Designing a nanobody against a TetR-like helical surface

This site poses a problem of mixed chemistry: a binder must cover greasy patches on several helices while accommodating the charged side chains between them. The target is a TetR-like C-terminal domain-containing protein from Micromonospora, possibly just one domain of it. All structures and binding outcomes here come from computed models of the complex, not from measurement.

Target sequence: TAWRDYARRHPGRYPAAQRVPDPADPEHVAAGRRALDTVYAILRGYGLTGDAAVDAARLFRSAVHGFITLEAAGGFGLPRGIDRSFDQLVAALDTAYRDWRS

Starting nanobody: QVQLVETGGGLVQAGGSLRLSCVASGGTDIILRVGWFRQAPGKERDFVAGILVLFGITYYQDSVKGRFTISRDNAKNTVYLQMNSLKPEDTAVYYCKALAVRLYPGVRPYHVWGRGTLVTVSS

Folding the sequences together gives this model.
Amino acid sequence: TAWRDYARRHPGRYPAAQRVPDPADPEHVAAGRRALDTVYAILRGYGLTGDAAVDAARLFRSAVHGFITLEAAGGFGLPRGIDRSFDQLVAALDTAYRDWRS
Amino acid sequence: QVQLVETGGGLVQAGGSLRLSCVASGGTDIILRVGWFRQAPGKERDFVAGILVLFGITYYQDSVKGRFTISRDNAKNTVYLQMNSLKPEDTAVYYCKALAVRLYPGVRPYHVWGRGTLVTVSS
Repeated sequence: TAWRDYARRHPGRYPAAQRVPDPADPEHVAAGRRALDTVYAILRGYGLTGDAAVDAARLFRSAVHGFITLEAAGGFGLPRGIDRSFDQLVAALDTAYRDWRS
Repeated sequence: QVQLVETGGGLVQAGGSLRLSCVASGGTDIILRVGWFRQAPGKERDFVAGILVLFGITYYQDSVKGRFTISRDNAKNTVYLQMNSLKPEDTAVYYCKALAVRLYPGVRPYHVWGRGTLVTVSS
């Protein structure tokens, strides 16, 4: 659509790290489904299934969403590399999932 | 384990363009994020641009915003860095880095680096 094309050509009009997805776009829906399937595959590897997987997936989505939202709004104002902070987020999730109420 | 190979480096005049490629191979591990980093002589390796592969979200160091674009081609298992309006201060060895997840024999997130490709921007 014109808004997606505009955002891609003028990244300064949107936060530089974030695009606004078109929820009606079939590729956006398909990409979201693939991402969710990937998350559940990872969680299954930790032994998390059923209700535990739902809670764990919500943790993953909340943490990543929070990171993306804060990055887009310029919320990482301290002199610390954004890439390094994402690495620590993943490390924390790994610990949580490994120790998830066995 | 995922292996990364960078290509596309070379010598270019200021104002010119280059496209770097980071090709991932070597398994079925899940790649969560790919980043480009660069190291100029006598300096530390600095972040340039990153992409959260699952979500297609990109982010950039301020000094390259508007000039560099990171993108991916999942069919070729490749992440690109399109570098436009190059300046002599962009001269560096460019490295790609992946944050990947091994699922078997046990789940382990890990990092892997490519060997680097030299970009030289002459004035």

Numbering runs sequentially along each chain, without an antibody numbering scheme. At the start, the binder's Arg33 and Lys97 form salt bridges with the target's Asp83 and Asp87. Its CDR2 loop lies against target residues including Thr38, Phe60 and Ile68, while CDR3 reaches across target Ile42, Tyr46 and Val90. All mutations are in the binder, and each variant is built on the running best, initially this starting design.

1. In CDR2, Ile57 rests on target Ile68, while Tyr59 only grazes target Glu71, Ile82 and Asp83. Do p.Ile57Val and p.Tyr59Trp leave affinity intact? Yes, predicted affinity is about the same, and the running best stands. Val57 still meets Ile68, and Trp59 lies against target Phe67, Glu71 and Phe86, hydrogen bonding to Glu71. The added contacts bring no evident net benefit.

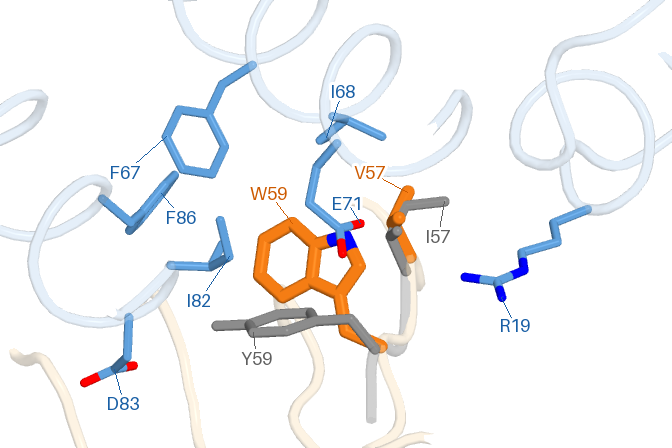
Binder p.Tyr59Trp and p.Ile57Val near target Phe67, Ile68, Glu71 and Phe86, with old side chains gray, new ones orange and target residues blue. Throughout, dashed lines are the polar contacts of just the one model drawn; a bond that most other predictions lack is treated as absent in the text.

2. Arg33 in CDR1 pairs with target Asp83 and Asp87 and leans on target Phe86; Leu99 in CDR3 touches target Val90. Do p.Arg33Thr and p.Leu99Pro make the binder stickier? No, it is predicted to be far less sticky, with no reliable binding pose. Threonine cannot form salt bridges and proline may distort the loop, so either could be responsible.

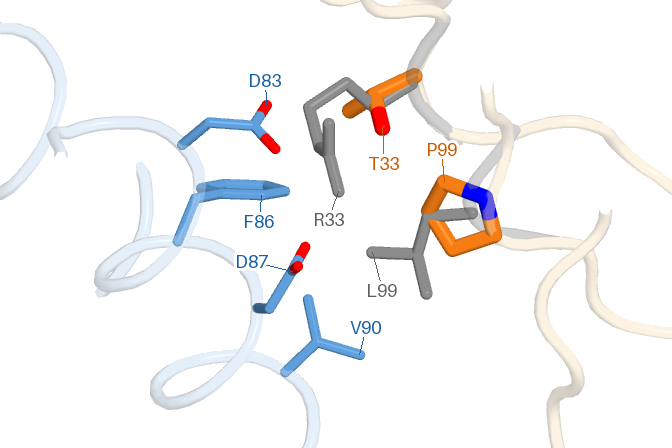
Binder p.Arg33Thr and p.Leu99Pro, laid onto the earlier pose, with target Asp83, Phe86, Asp87 and Val90.

3. Arg33 pairs with those same aspartates, and Leu103 in CDR3 covers target Ile42. Would p.Arg33Tyr and p.Leu103Asp leave the binder binding any differently from the running best? In predicted strength, essentially no, so neither is kept. The pose, however, is different: Tyr33 meets target Thr95, Ala96 and Asp99, hydrogen bonding to the last, while Asp103 finds no steady partner. The tie therefore says little about whether the original pose tolerates these mutations.

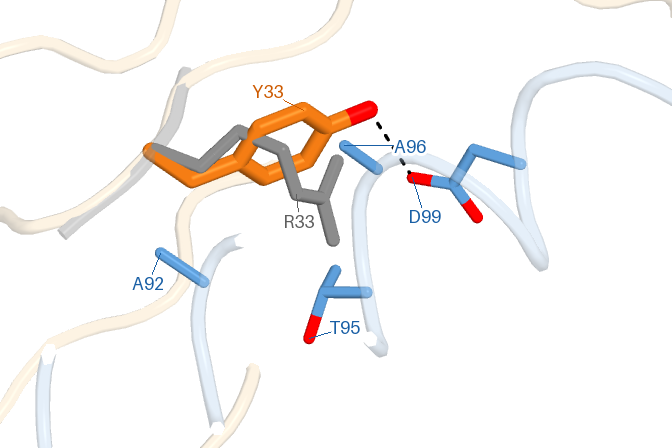
Binder p.Arg33Tyr, with the old binder laid onto the new pose, beside target Thr95, Ala96 and Asp99.

4. Leu54 in CDR2 touches target Thr38, and Ile57 touches target Ile68. Val107 in CDR3 sits on target Gly45 and Tyr46, its backbone hydrogen bonded to target Arg98. Are p.Leu54Asn, p.Ile57Val and p.Val107Ala a gain, a loss or a wash? A large predicted loss, leaving no trustworthy pose. Val57 was tolerated in variant 1, so suspicion falls more on the reduced nonpolar surface at 54 and 107.

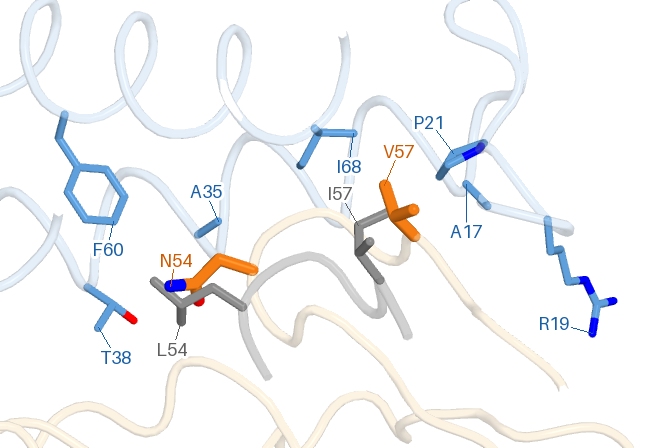
Binder p.Leu54Asn and p.Ile57Val with target Ala35, Thr38, Phe60 and Ile68.

5. Tyr59 skims target Glu71, Ile82 and Asp83, and Arg108 in CDR3 lies close to the target's Arg98. Do p.Tyr59Asn and p.Arg108Gly affect binding? They seem to: predicted binding improves, and this becomes the running best. Asn59 hydrogen bonds to Glu71, and Gly108 only brushes the target. Binder Leu32 gains contact with target Val90, though Arg33 loses its bridge to target Asp87. Relief of repulsion between the arginines and the new hydrogen bond may both contribute.

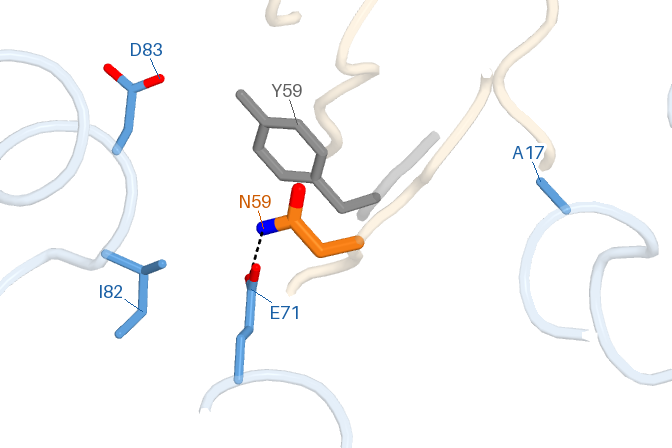
Binder p.Tyr59Asn with target Glu71, Ile82 and Asp83.

6. Leu54, Ile57 and Leu103 cover target Thr38, Ile68 and Ile42, respectively. Do p.Leu54Lys, p.Ile57Glu and p.Leu103Ile impair binding? Yes, predicted binding is severely impaired, and the model settles on no convincing pose. Putting charges at two nonpolar contacts probably costs more than the conservative swap at 103, since charged groups resist giving up their water.

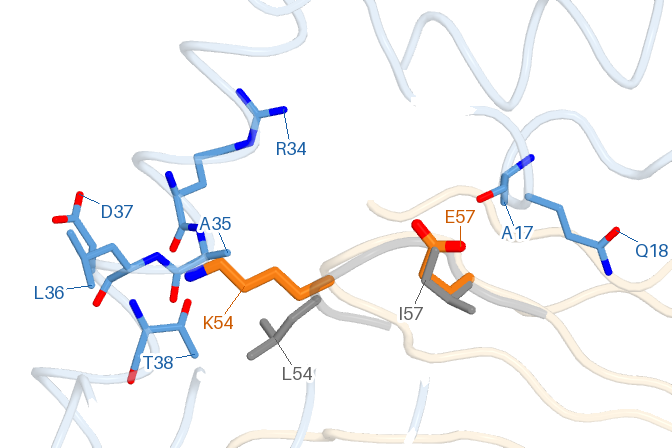
Binder p.Ile57Glu and p.Leu54Lys, laid onto the earlier pose, with target Arg34, Ala35, Asp37 and Thr38.

7. Asn59 hydrogen bonds to target Glu71, while Gly108 lightly touches target Tyr46, Asp94 and Arg98. Do p.Asn59Tyr and p.Gly108Ser leave affinity intact? No, predicted affinity drops. Tyr59 contacts Glu71 and target Ile82 without the hydrogen bond, and Ser108 just grazes Arg98. The pose shifts, and binder Val101 leaves target Ile42. The missing bond may matter, as may the loss of glycine's backbone freedom.

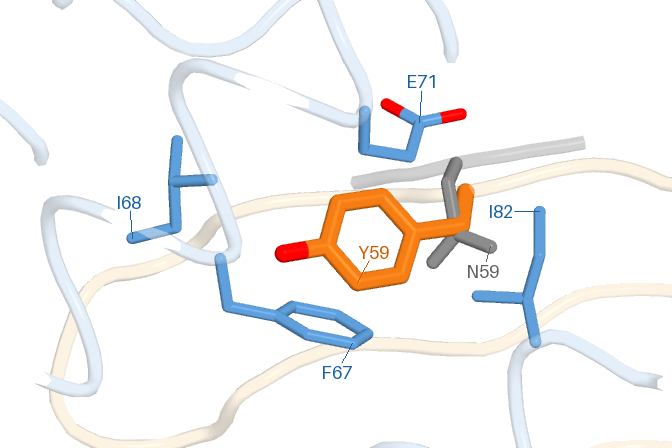
Binder p.Asn59Tyr with target Phe67, Ile68, Glu71 and Ile82.

8. Asn59 still bonds to target Glu71, whereas His111 in CDR3 has no steady partner in the running best. Do p.Asn59Tyr and p.His111Asn make the binder stickier? No, it is predicted to be about equally sticky, and neither is kept. In a shifted pose, Tyr59 rests on target Ile82, Asn111 hydrogen bonds to target Asp87, and binder Gln61 reaches target Pro79. The bond gained may offset the bond lost.

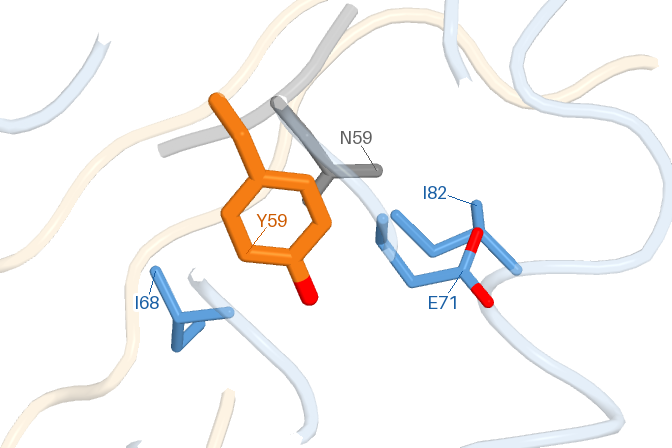
Binder p.Asn59Tyr with target Ile68, Glu71 and Ile82.

9. Phe55 in CDR2 nestles against target Phe60 and Val64, and Leu103 against target Ile42. Would p.Phe55Val and p.Leu103Glu leave the binder binding any differently? Yes, far more weakly by prediction, with no dependable pose. One mutation removes an aromatic ring and the other brings a charge to a greasy patch; this variant alone cannot separate their effects.

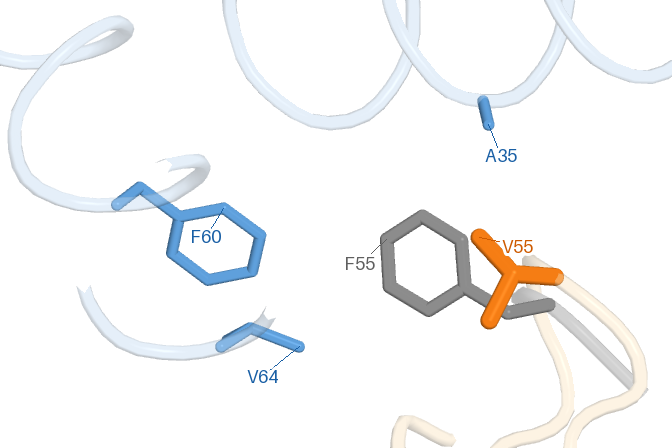
Binder p.Phe55Val with target Ala35, Phe60 and Val64.

10. Phe55 contacts target Phe60 and Val64, while Val107 covers target Gly45 and Tyr46 and bonds through its backbone to target Arg98. Are p.Phe55Leu and p.Val107Glu a gain, a loss or a wash? A predicted loss. The pose shifts, leaving Leu55 scarcely touching target Ala35 and Glu107 scarcely touching Arg98. Glutamate forms no salt bridge despite the nearby arginine, and the lost packing and backbone bond plausibly weaken the fit.

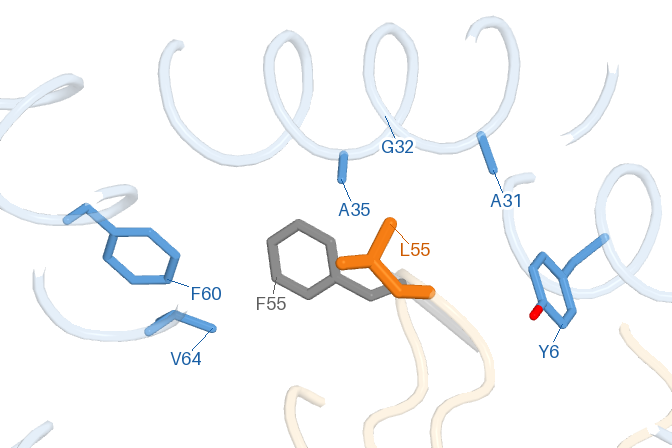
Binder p.Phe55Leu with target Ala35, Phe60 and Val64.

11. Leu52 in CDR2 lies on target Ile68 and Phe86, Phe55 on target Phe60 and Val64, and Val107 on target Gly45 and Tyr46. Do p.Leu52Tyr, p.Phe55Val and p.Val107Pro affect binding? They seem to: predicted binding improves, and all three enter the running best. Tyr52 keeps leucine's contacts and adds a hydrogen bond to target Glu71. Pro107 preserves the packing and the backbone bond to target Arg98, while Val55 only skims Ile68. As the pose shifts, binder Leu99 gains target Asp87, Phe47 loses target Asp83, and Asn59 stops packing against Glu71. Tyrosine is the likeliest contributor, though it is not tested alone. Phe55 is evidently dispensable here, which casts more suspicion on the glutamates in variants 9 and 10.

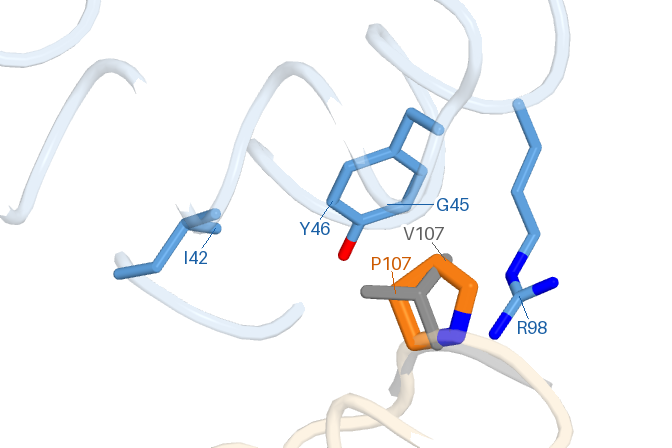
Binder p.Val107Pro with target Ile42, Gly45, Tyr46 and Arg98.

12. Tyr52 spans target Ile68, Glu71 and Phe86, and Lys97 in CDR3 pairs with target Asp83 and Asp87. Do p.Tyr52Asp and p.Lys97Arg impair binding? Yes, predicted binding is impaired. Arg97 maintains the salt bridges, but Asp52 retains only Ile68. Binder Arg33 and Asn59 pick up contacts with Glu71, while Leu99 loses Asp87. The likelier cost is replacing a hydrogen-bonding ring with a short acid near an acidic target residue.

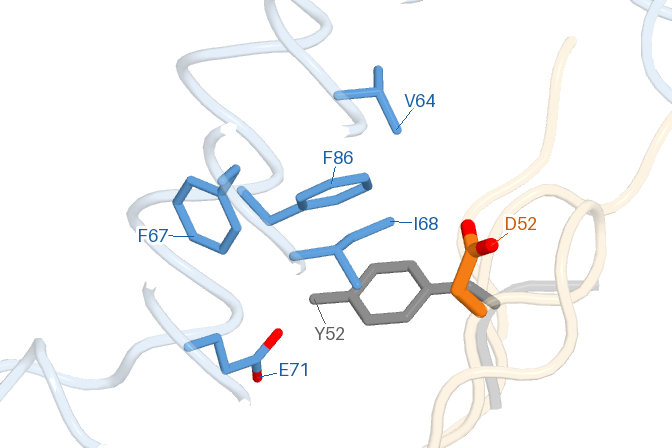
Binder p.Tyr52Asp with target Phe67, Ile68, Glu71 and Phe86.

13. Ile57 touches target Ile68, and Pro107 fits against target Gly45 and Tyr46 while bonding to target Arg98. Do p.Ile57Glu and p.Pro107Phe leave affinity intact? No, predicted affinity falls steeply, and no credible pose emerges. As in variant 6, glutamate at 57 may be a poor partner for isoleucine. Phenylalanine may also be too bulky for the spot at 107.

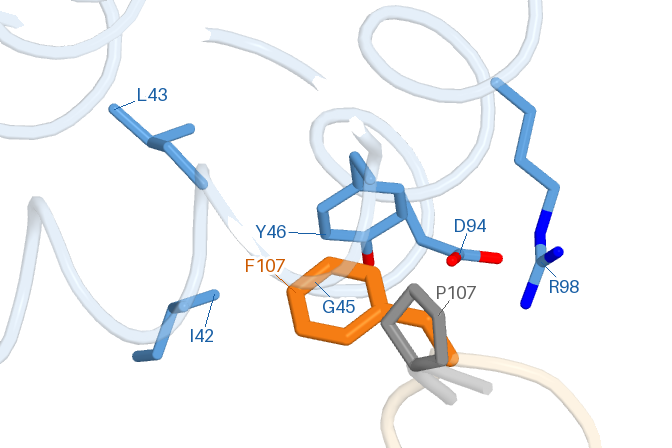
Binder p.Pro107Phe, laid onto the earlier pose, with target Ile42, Gly45, Tyr46 and Arg98.

14. Pro107 holds its place at target Gly45, Tyr46 and Arg98, while His111 only brushes target Asp87. Do p.Pro107Val and p.His111Asn make the binder stickier? Yes, it is predicted to be stickier, and this becomes the running best. Val107 makes the same contacts as proline, and Asn111 hydrogen bonds to Asp87. The pose shifts, and binder Leu99 releases Asp87. The asparagine's bond, also seen in variant 8, is the most plausible source of the gain.

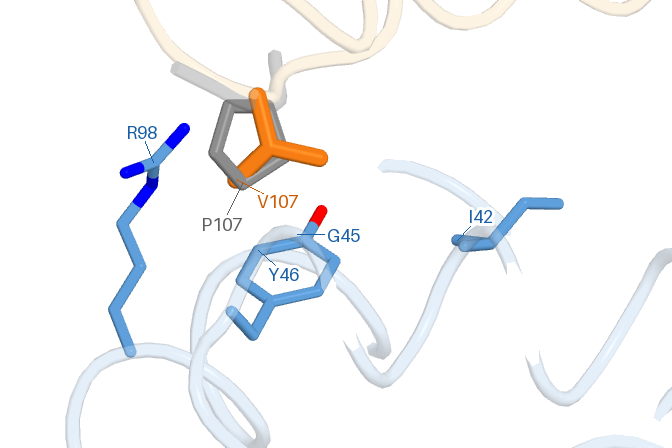
Binder p.Pro107Val with target Ile42, Gly45, Tyr46 and Arg98.

15. Leu99 now covers target Phe86 and Val90, and Leu103 covers target Ile42. Would p.Leu99Arg and p.Leu103Tyr leave the binder binding any differently? Yes, it is expected to bind much more weakly, and its placement becomes uncertain. Although target Asp87 is nearby, arginine would probably have to lay its charge over nonpolar surface. The larger tyrosine could also crowd Ile42.

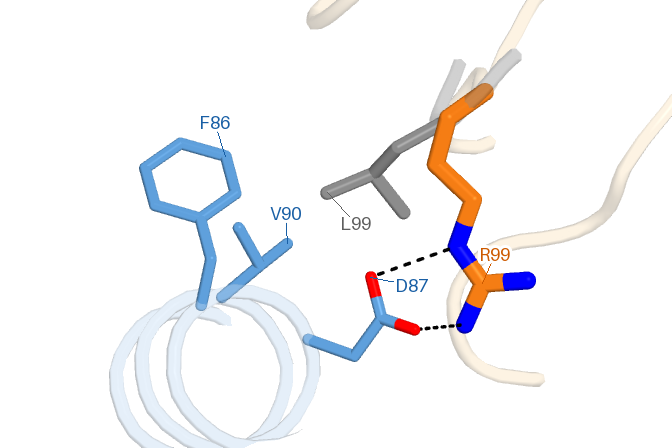
Binder p.Leu99Arg with target Phe86, Asp87 and Val90.

16. Leu54 meets target Thr38, Leu99 meets target Phe86 and Val90, and Gly108 skims target Tyr46, Asp94 and Arg98. Are p.Leu54Ile, p.Leu99Val and p.Gly108Ser a gain, a loss or a wash? A predicted loss. In the shifted pose, Ile54 moves to target Ala35, Val99 keeps its partners, and Ser108 just brushes Arg98. Binder Leu32 loses Val90. Even mild changes of shape may unsettle the fit, and Ser108 also accompanied the decline in variant 7.

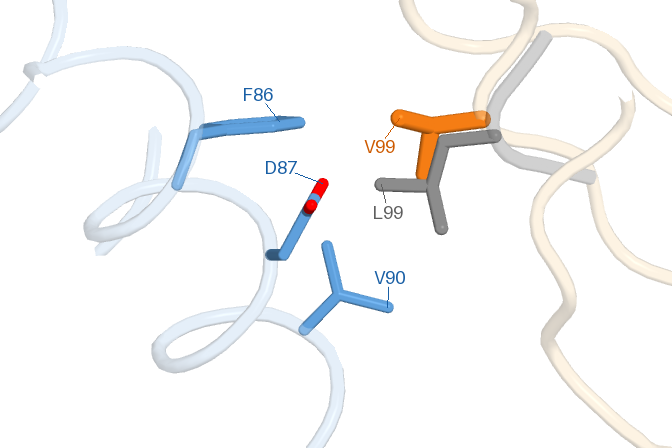
Binder p.Leu99Val with target Phe86, Asp87 and Val90.

17. Tyr52 lies on target Ile68 and Phe86 and bonds to target Glu71; Val107 lies on target Gly45 and Tyr46 and bonds to target Arg98. Do p.Tyr52Ser and p.Val107Glu affect binding? They seem to: predicted binding weakens greatly. Ser52 keeps only Ile68, Glu107 hardly reaches Arg98, and the pose shifts. Binder Arg33 gains a salt bridge to Glu71, apparently too little to offset the packing and hydrogen bonds lost at both positions.

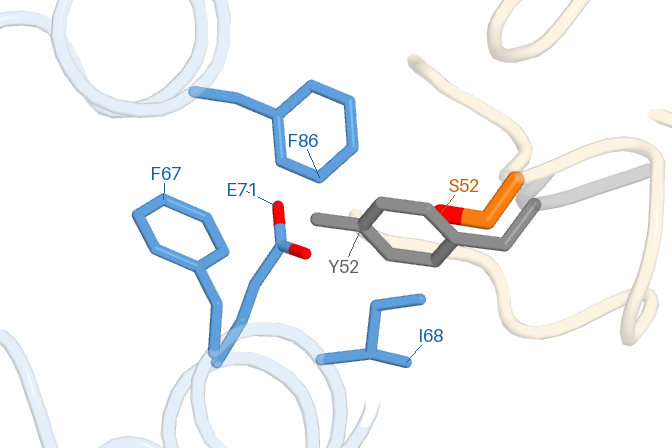
Binder p.Tyr52Ser with target Phe67, Ile68, Glu71 and Phe86.

18. Gly56 in CDR2 has no steady target contact, and Asn111 hydrogen bonds to target Asp87. Do p.Gly56Arg and p.Asn111Ser impair binding? No, predicted binding is left about intact, and the running best stands. The pose shifts, Arg56 approaches the like-charged target Arg34, and Ser111 only grazes Asp87. These contacts do not explain the tie, and they caution against treating the bond at 111 as essential.

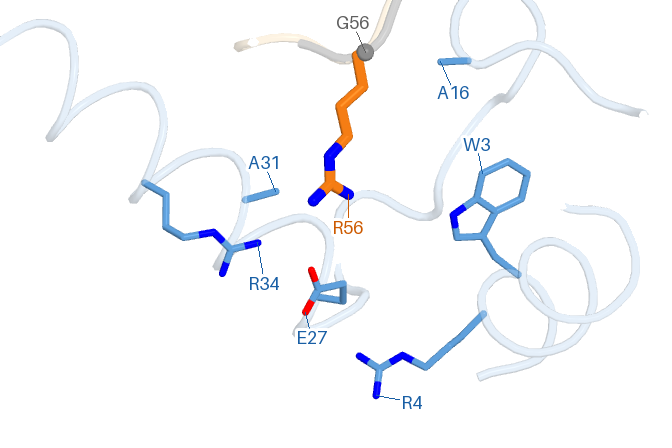
Binder p.Gly56Arg with target Glu27, Ala31 and Arg34.

The overall best is variant 14, which carries p.Leu52Tyr, p.Phe55Val, p.Tyr59Asn, p.Arg108Gly and p.His111Asn. It has a confidently modelled interface and is predicted to bind far better than the starting design.

Its sequence: QVQLVETGGGLVQAGGSLRLSCVASGGTDIILRVGWFRQAPGKERDFVAGIYVLVGITNYQDSVKGRFTISRDNAKNTVYLQMNSLKPEDTAVYYCKALAVRLYPGVGPYNVWGRGTLVTVSS

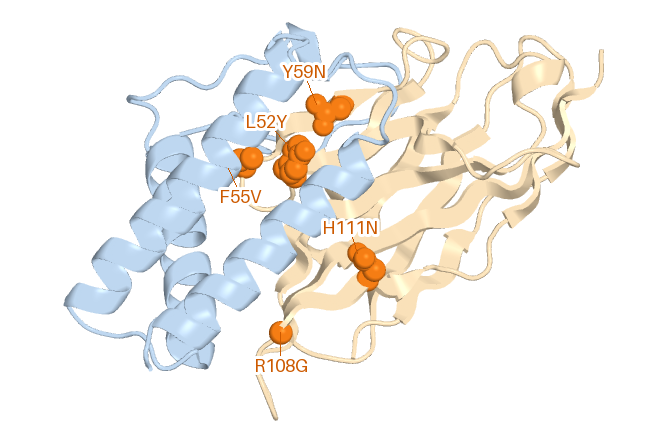
The whole final complex, with the target pale blue, the binder pale orange and side chains that differ from the start as orange spheres.

What does this target want from a binder? The predictions favor aliphatic side chains over its uncharged patches: binder Leu54 on target Thr38, Ile57 on Ile68, Leu99 on Phe86 and Val90, and Ile30, Val101 and Leu103 around Ile42. At binder position 107, they favor compact valine or proline against target Gly45 and Tyr46, with the backbone bonded to Arg98. Position 55 does not need an aromatic ring in the best design.

For the target's acids, the predictions favor positive charges and hydrogen-bond donors. Binder Arg33 and Lys97 pair with target Asp83, and Lys97 also with Asp87. Binder Tyr52 combines nonpolar packing with a bond to target Glu71, while asparagines at 59 and 111 suit Glu71 and Asp87, although other residues there appear in variants that tie. Glycine is favored at 108, beside the target's Arg98.

The predictions argue against charges at binder positions 54, 57, 99 and 107, against small polar replacements for Tyr52, and against arginine or serine at 108. Every variant that replaces Leu103 either fares far worse or binds in another pose. Because the mutations always come in groups, these preferences are inferences, firmest where they recur across variants.